Designing a minibinder against an I42 family protease inhibitor

The target is a protein of the I42 protease inhibitor family from Desulfovibrionaceae, and the sequence used here may be one domain of it. The site is made mostly of β-strands, with a loop between them, and mixes hydrophobic and charged side chains.

Target sequence: MLFCNGCGMFGLGGPGDVVEQLGYGDKSARVTLEPGETLRLVVRDPGDGGYVFSGTVFDPKVLDLIKVYDEDPETAMLGDFGARHFIFRALRGGETDVVIKIERPGQTPEEYQRQPVTVE

Starting binder, 69 residues: EIRLVMKFPEPLSDEEEEEAGELGSRMLRPYMEEDAPYFVNLEFEPKRDENGNPYYEMTLIARKLPPPQ

In silico complex, binder last:
Amino acid sequence: MLFCNGCGMFGLGGPGDVVEQLGYGDKSARVTLEPGETLRLVVRDPGDGGYVFSGTVFDPKVLDLIKVYDEDPETAMLGDFGARHFIFRALRGGETDVVIKIERPGQTPEEYQRQPVTVE
Amino acid sequence: EIRLVMKFPEPLSDEEEEEAGELGSRMLRPYMEEDAPYFVNLEFEPKRDENGNPYYEMTLIARKLPPPQ
Repeated sequence: MLFCNGCGMFGLGGPGDVVEQLGYGDKSARVTLEPGETLRLVVRDPGDGGYVFSGTVFDPKVLDLIKVYDEDPETAMLGDFGARHFIFRALRGGETDVVIKIERPGQTPEEYQRQPVTVE
Repeated sequence: EIRLVMKFPEPLSDEEEEEAGELGSRMLRPYMEEDAPYFVNLEFEPKRDENGNPYYEMTLIARKLPPPQ
């Protein structure tokens, strides 16, 4: 009887299992995934100005958005408002951009960050 | 404009949240058009009912975007 609750051999910890992309909005090198792999897209909170995250845009036949959570700013440098983590699962071969949208309440959402993704 | 709400009597573990999100996405996928971009928002939130009883709610929204210009 085995009670190992951690990862087996590295669990899902291989380079292809979780791909992290820090989203500062200035470098969006194409990320390549295999079906079943996970992308963690870390997107810095837009900060002041009244903007909040409004959602994401992507092709749902290529990627699946399976989890969203926020990271608090308290451990951060001056001017850090935290980050939101978007967890995607690659579903099938194809290409899509993942566009992170922000908005001021009552206004049209606008593009904040764009991450090109290929699944092969 | 597809909206899915799931309610749970107790907070979910990290693994349970992923499973719920995967299930929600799987339930929505047959209603989505192939090769079309969608606006998607997924939230988990602790809430209380009218009697003050706590519960945990997942909301998944998917909306087809207008045709490209």

Every structure and every effect on binding described here comes from computation, and none has been measured.

The site runs from the target's Ser54 to Val68 and takes in neighbors such as Arg89 and Lys101. In the starting model, the binder's second strand pairs with the target's backbone at Thr56 and Phe58, while its first helix lies across the stretch from Asp64 to Lys67. All mutations are in the binder. Each variant is built on and compared with the best design so far, called the template.

1. What happens when E18I in the helix, A36E in a loop, and Y38H and V40T in the second strand are made together? Predicted binding is weaker, and the template stays. In the template, binder Tyr38 and Val40 form backbone hydrogen bonds with target Phe58 and Thr56. Tyr38 also rests against the target's Pro60, and Val40 against its Phe58 and Leu65, whereas binder Glu18 and Ala36 only graze the site. The variant cannot be placed reliably, so its contacts are unknown. Threonine has valine's shape but would bring a hydroxyl into a hydrophobic patch, a plausible cost that cannot be separated from the other mutations.

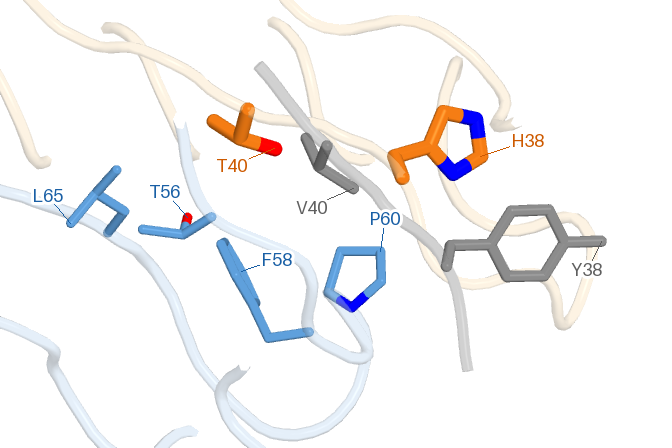
Close-up of V40T and Y38H with target Thr56, Phe58, Pro60 and Leu65; in the close-ups, old side chains are gray, new ones orange and target residues blue. The close-ups each come from a single predicted structure, whose polar contacts are dashed; a bond that most other predictions lack is treated as absent in the text.

2. How does N41L, in the second strand, affect the design? Predicted binding is essentially unchanged, and the mutation is not kept. Binder Asn41 lies against target Gly55, while leucine only brushes target Ser54. In the helix, Glu18 gains contact with the target's Lys67, and Ser25 trades its hydrogen bond to the backbone of target Leu65 for contact with target Asp64. Position 41 seems to offer a hydrophobic side chain little to bury itself against.

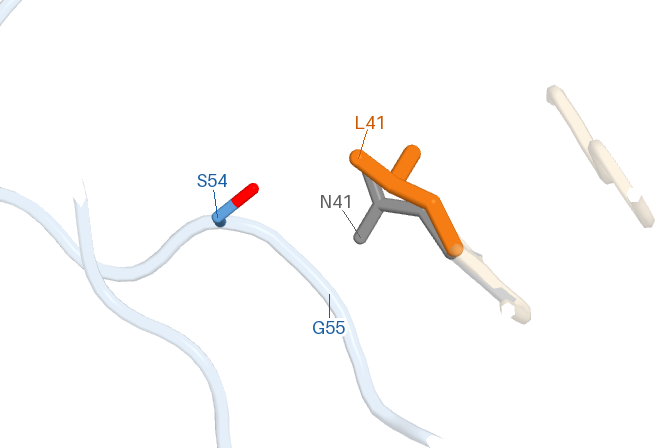
Close-up of N41L with target Ser54 and Gly55.

3. What do the helix mutations E17L and R29K do? The pair is predicted to diminish binding and is set aside. In the template, binder Glu17 makes only glancing contact with target Ile66 and Lys67, and binder Arg29 forms a salt bridge with target Asp64. Lysine keeps the charge but has less reach and fewer hydrogen-bond donors, while leucine removes an acid near a target lysine. Either could matter, but the variant has no dependable bound model to tell them apart.

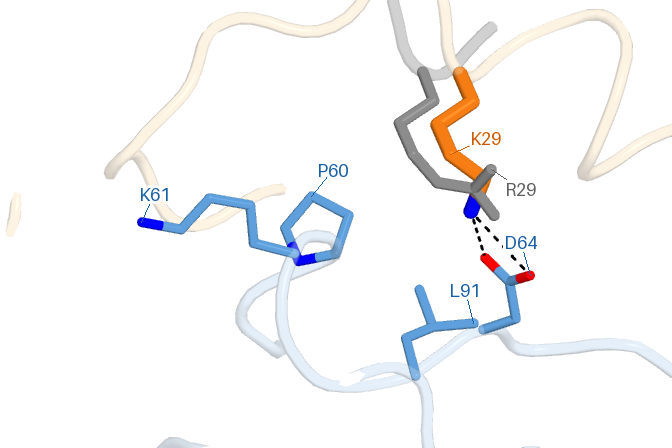
Close-up of R29K with target Pro60, Lys61, Asp64 and Leu91.

4. How does a variant with E17K and G21K in the helix and N41D and L42Y in the strand fare? It scores below the template and is dropped. Binder Leu42 normally sits against the target's Leu65, Ile66 and Lys67, with binder Gly21 close by and Asn41 on target Gly55. The variant's position on the target is uncertain. Tyrosine and lysine may crowd the space that leucine and glycine occupy, and E17K puts a positive charge near target Lys67.

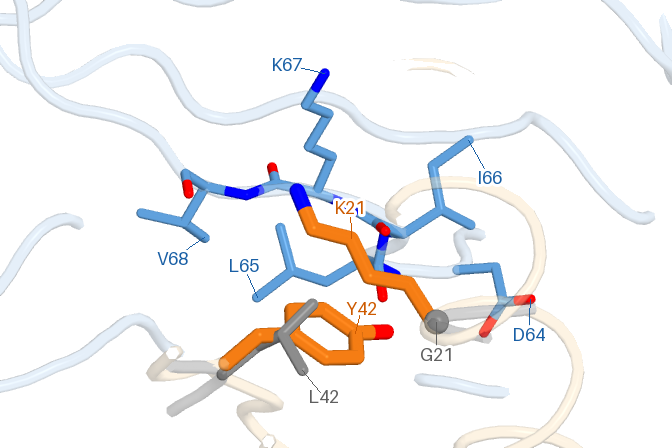
Close-up of L42Y and G21K, laid onto the template's pose, with target Asp64, Leu65, Ile66, Lys67 and Val68.

5. What follows from R29M alone, in the helix? The variant scores about level with the template, which is retained. The salt bridge to target Asp64 disappears, but methionine lies against target Pro60 and Lys61 and hydrogen-bonds to Lys61 through the backbone. Binder Ser25 and Val40 both lose their contacts with target Leu65. Gains and losses appear to cancel, so a positive charge at 29 is not essential, and a weakened salt bridge is a doubtful explanation for variant 3.

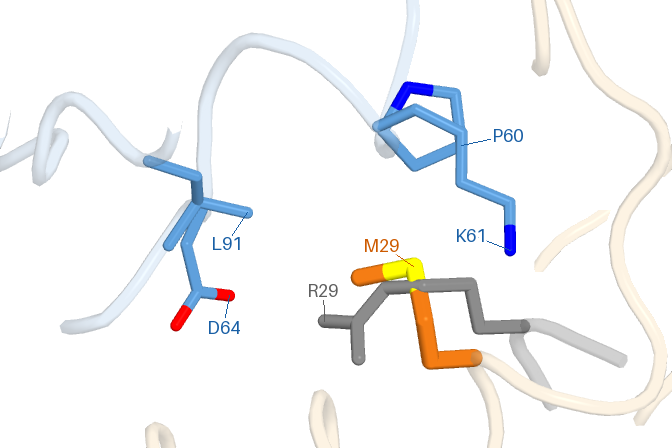
Close-up of R29M with target Pro60, Lys61, Asp64 and Leu91.

6. What is the effect of P37K in the loop, together with N41P, P46D and M58L in the strands? These mutations are predicted to diminish binding, and none is carried forward. In the template, binder Pro37 just reaches target Val57 and Phe58, Asn41 touches target Gly55, and binder Pro46 and Met58 make no consistent contact. No trustworthy complex emerges for the variant. Proline at 41 is a reasonable suspect, since it lacks a backbone NH and can distort the strand that pairs with the target.

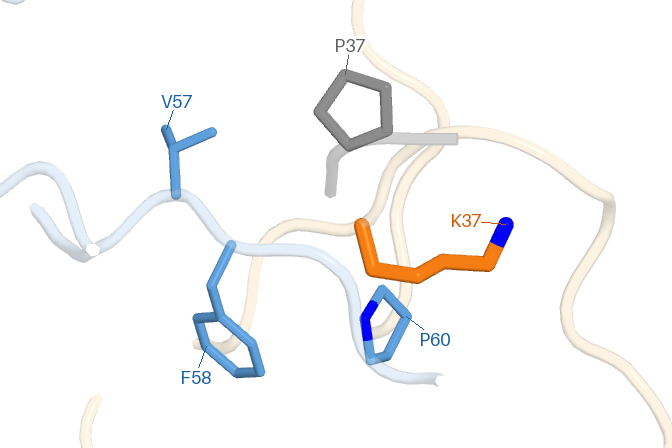
Close-up of P37K, laid onto the template's pose, with target Val57, Phe58 and Pro60.

7. What about F39Y with L42A, both in the second strand? Predicted binding weakens, so the template stands. Binder Phe39 covers the target's Ser54, Gly55, Val57 and Lys101, and tyrosine would add a hydroxyl there. Alanine would remove most of the side chain with which binder Leu42 meets target Leu65, Ile66 and Lys67. That lost packing is a likely cost, though the variant's placement is too uncertain to confirm it.

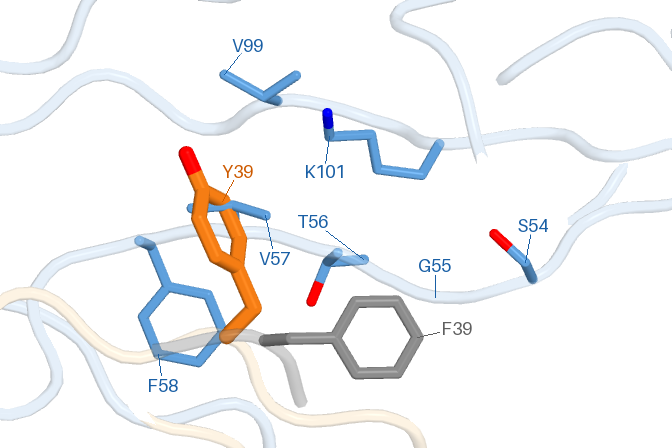
Close-up of F39Y, laid onto the template's pose, with target Ser54 to Phe58, Val99 and Lys101.

8. What does L65E, in a loop near the binder's C-terminus, do? It is predicted to boost binding, and this variant becomes the template. The binder's leucine touched target Val57. Glutamate keeps that contact and adds a salt bridge with target Lys101, while binder Glu18 gains contact with target Lys67. Since this is the only mutation, the credit belongs to it. Glutamate probably suits the spot because its methylene groups can lie on the valine while its carboxylate reaches the lysine.

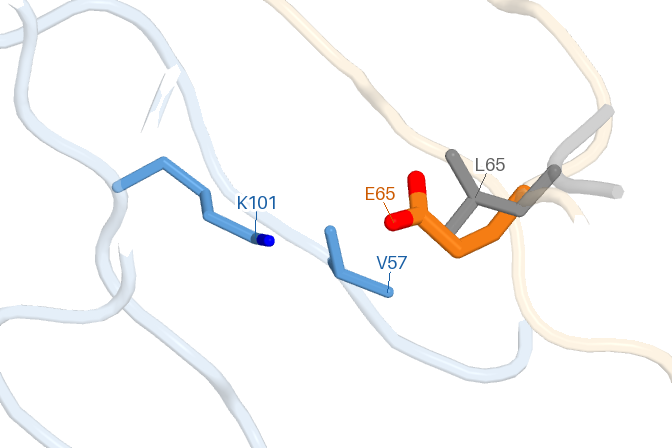
Close-up of L65E with target Val57 and Lys101.

9. How does the template respond to S25M in the helix and L42I in the strand? Predicted binding is much stronger, and both mutations pass into the new template. Binder Ser25 touched target Asp64 and hydrogen-bonded to the backbone of target Leu65. Methionine gives up that bond, stays against Asp64 and extends to target Phe58. Ile42 keeps leucine's contacts with target Leu65, Lys67 and Val68 but loses Ile66. Elsewhere, binder Arg29 gains a hydrogen bond to the backbone of target Pro60, binder Glu34 forms a salt bridge with target Lys61, and binder Phe44 meets target Lys67. Covering the Phe58 ring is an attractive explanation, but neither mutation is tested alone.

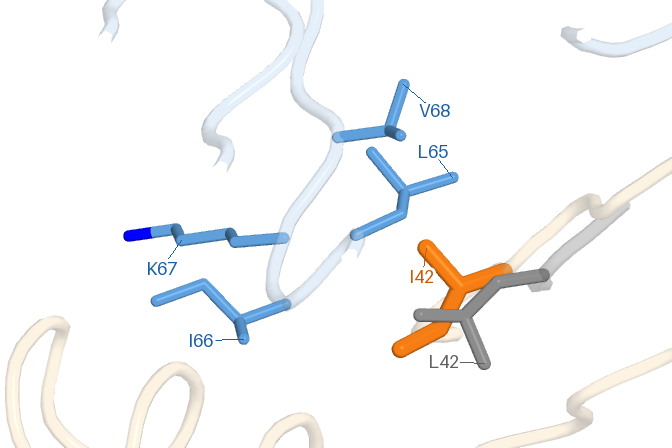
Close-up of L42I with target Leu65, Ile66, Lys67 and Val68.

10. What if I42L and E65L restore both starting leucines? The variant scores below the template, so Ile42 and Glu65 stay. Binder Leu42 regains target Ile66, but the leucine at binder position 65 touches target Val57 with no salt bridge to Lys101. Contacts between binder Glu34, Val40 and Phe44 and target Lys61, Leu65 and Lys67, respectively, also go. Losing the Lys101 bridge fits variant 8, although a contribution from position 42 cannot be excluded.

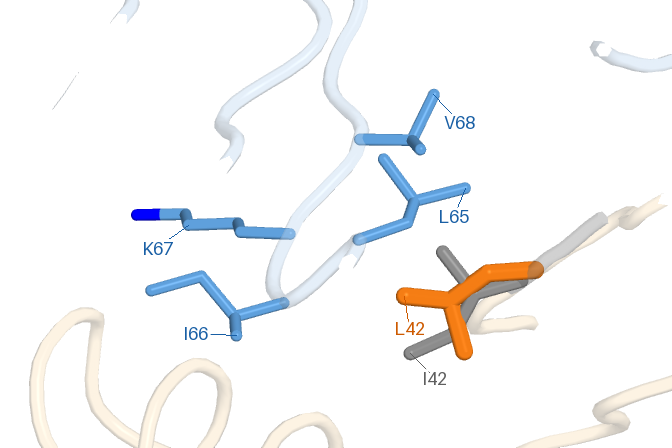
Close-up of I42L with target Leu65, Ile66, Lys67 and Val68.

11. Where does M25A in the helix, combined with F39N, N41P and I42L in the strand, leave the design? Predicted binding is far weaker, and the template is unchanged. The variant yields no credible bound arrangement. Alanine is too short to reproduce the reach of binder Met25 to target Phe58, and proline again interrupts the pairing strand. Asparagine also replaces the ring that covered target Val57 and Lys101, and position 42 changes shape, so the loss cannot be assigned to one mutation.

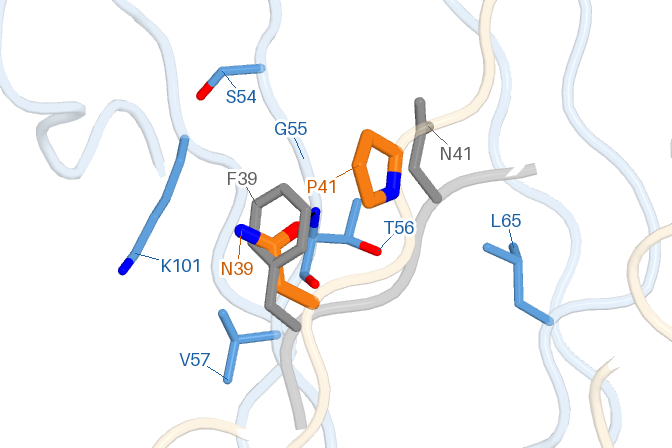
Close-up of F39N and N41P with target Ser54, Gly55, Thr56, Val57, Leu65 and Lys101.

12. Does the charge reversal E19R in the helix matter? It is predicted to diminish binding and is not adopted. Neither glutamate nor arginine at this position makes a lasting contact with the target. The only contact lost is between binder Phe44 and target Lys67, and the contacts do not really explain the result.

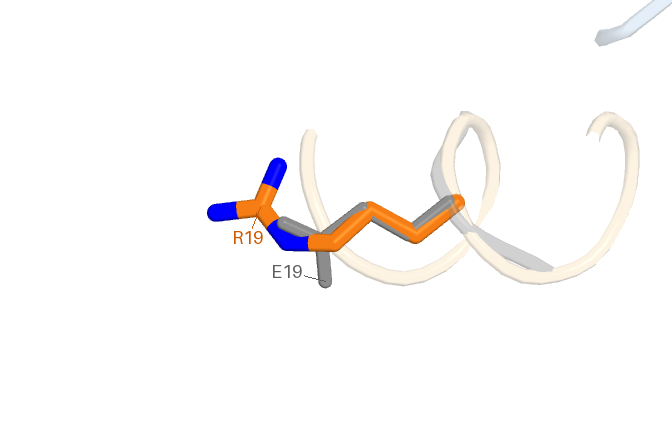
Close-up of E19R, with no target residue near enough to be drawn.

13. What comes of E18D and E22K in the helix, N41D in the strand and E65F in the loop? This variant scores far below the template and is discarded. Binder Glu18 and Glu22 both formed salt bridges with target Arg89. The shorter Asp18 pairs with target Lys67 instead, and Lys22, though still against target Ile66, sets a positive charge beside Arg89. Binder Phe65 keeps target Val57 but cannot pair with Lys101, while Asp41 still touches target Gly55. Binder Asp14 swaps its salt bridge with target Lys67 for a backbone hydrogen bond, and binder Phe39 and Phe44 lose target Lys101 and Lys67, respectively. Together, the changes suggest that the target's basic residues favor acidic partners.

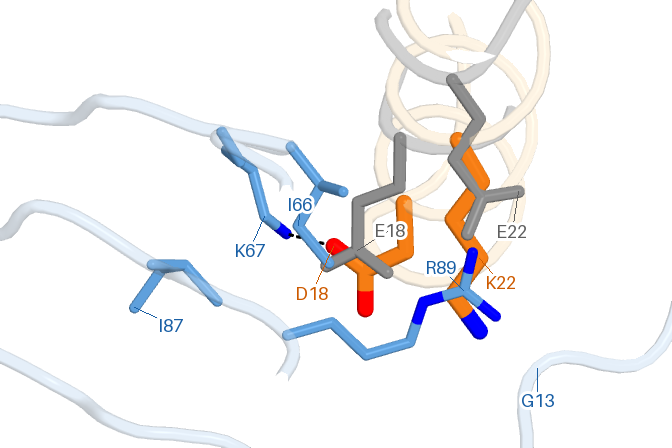
Close-up of E22K and E18D with target Gly13, Ile66, Lys67, Ile87 and Arg89.

14. How do P37L in the loop and F39N, N41E and I42L in the strand perform? Together they are predicted to boost binding, and all enter the template. Where proline only skimmed the surface, binder Leu37 settles against target Val57, Phe58 and Asp59. Asn39 gives up phenylalanine's contact with target Lys101 but hydrogen-bonds to the backbone of target Ser54 and Thr56, while still touching Gly55 and Val57. Binder Glu41 reaches target Ser54 as well as Gly55, and Leu42 recovers target Ile66. Binder Asp35 is no longer close to the like-charged target Asp59, although the Glu34 bridge to target Lys61 and one hydrogen bond from Val40 to target Thr56 are lost. No mutation is isolated, but F39N and I42L also appear in variant 11, which points suspicion there toward M25A or N41P.

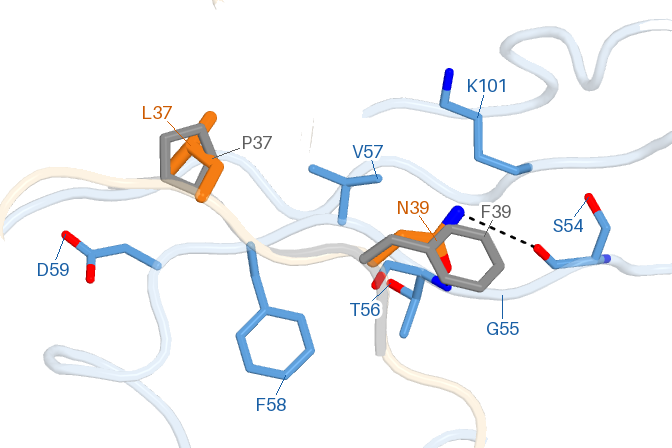
Close-up of F39N and P37L with target Ser54 to Asp59 and Lys101.

15. What happens when E19R is paired with L23E in the helix? Predicted binding holds about steady, and the template is kept. Neither position engages the target consistently, before or after. The new glutamate might offset the arginine's charge, but the template also differs from that of variant 12, so the reason for the different outcome remains open.

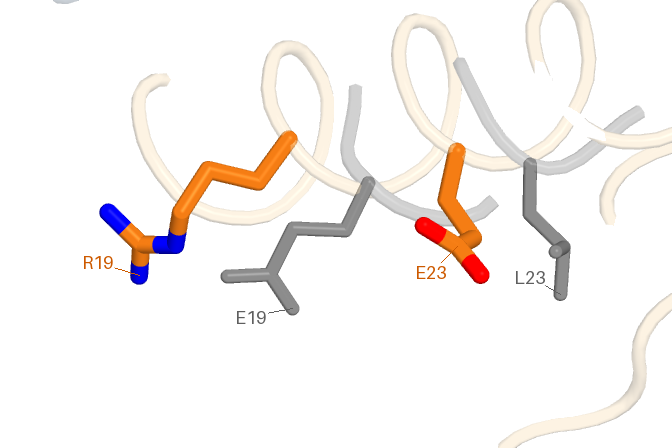
Close-up of E19R and L23E, with no target residue near enough to be drawn.

16. How does the design take E22M in the helix, A36W in the loop, and Y38W and V40I in the strand? Predicted binding is weaker, and the mutations are left behind. Binder Met22 still touches target Ile66 and Arg89 and removes a like-charge approach to target Asp64, but forfeits the Arg89 salt bridge. Trp36 finds no stable contact. Trp38 loses tyrosine's backbone pairing with target Phe58 and its contact with Pro60. Ile40 keeps target Phe58 and adds a hydrogen bond with Thr56, but loses target Leu65, which binder Met25 now touches. Binder Leu37 also leaves target Val57 and Phe58, and Glu34 leaves target Lys61. The bulky tryptophans may be lifting this end of the strand and its loop off the site.

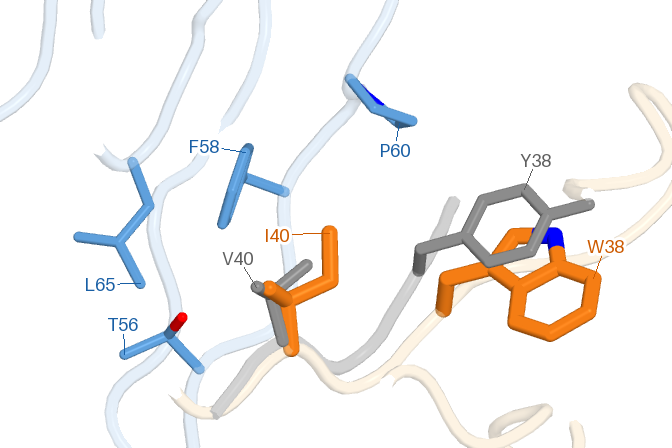
Close-up of V40I and Y38W with target Thr56, Phe58, Pro60 and Leu65.

17. What results from G21A in the helix with N39L, F44M and R48K in the strand? The combination is predicted to diminish binding sharply and is not kept. In the template, binder Gly21 lies just at the edge of target Leu65 and Ile66, Phe44 only brushes target Ile66 to Val68, and Arg48 makes no steady contact. The variant cannot be positioned with confidence. Leucine cannot make asparagine's side-chain hydrogen bonds to the target backbone, but phenylalanine served at 39 in earlier templates, so hydrophobicity alone is not the explanation. A methyl group at 21 may also crowd the helix against the target.

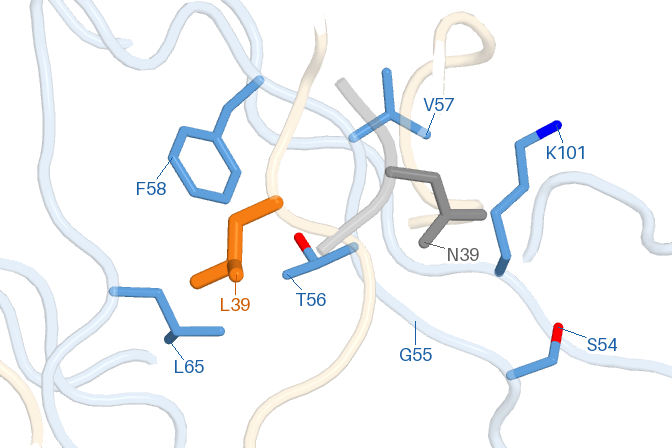
Close-up of N39L, laid onto the template's pose, with target Ser54 to Phe58, Leu65 and Lys101.

The best design is variant 14, which differs from the start by S25M, P37L, F39N, N41E and L65E. It scores far above the starting binder, and its interface is modelled with confidence.

Final sequence: EIRLVMKFPEPLSDEEEEEAGELGMRMLRPYMEEDALYNVELEFEPKRDENGNPYYEMTLIARKEPPPQ

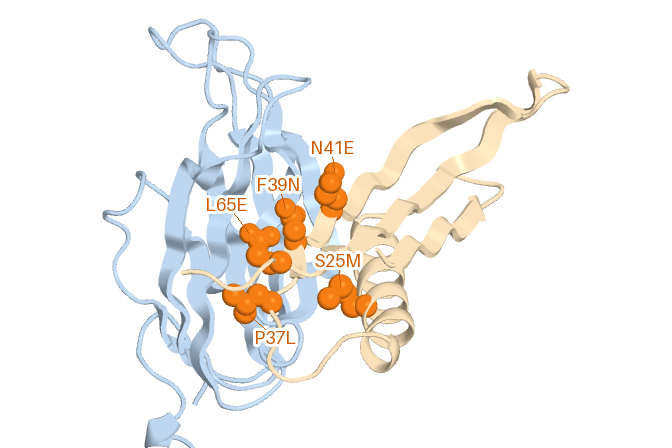
The whole final complex, with the target in pale blue, the binder in pale orange and the side chains that differ from the start as orange spheres.

For this target, the predictions favor a binder strand that pairs with the backbone of target Thr56 and Phe58, here through Val40 and Tyr38. They favor moderately sized hydrophobic side chains around it: Leu37 on target Val57 and Phe58, Met25 on target Phe58, Val40 on target Phe58 and Leu65, and leucine or isoleucine at 42 along target Leu65 to Val68. At the end of the target's strand, Asn39 offers hydrogen bonds to exposed backbone, with Glu41 alongside.

Around this core, the predictions favor acids facing the target's basic residues: Glu65 for Lys101, Glu22 for Arg89, and Asp14 and Glu17 for Lys67. Only Glu65 is supported by a gain from a single mutation. Binder position 29 accepts either arginine, which pairs with target Asp64, or methionine, which lies on target Pro60.

The predictions argue against proline in the pairing strand, positive charges facing target Lys67 or Arg89, alanine at binder positions 25 or 42, added bulk at 21, tyrosine at 42, and tryptophan at 36 and 38. Each of these was tried only alongside other mutations, so the warnings are inferences.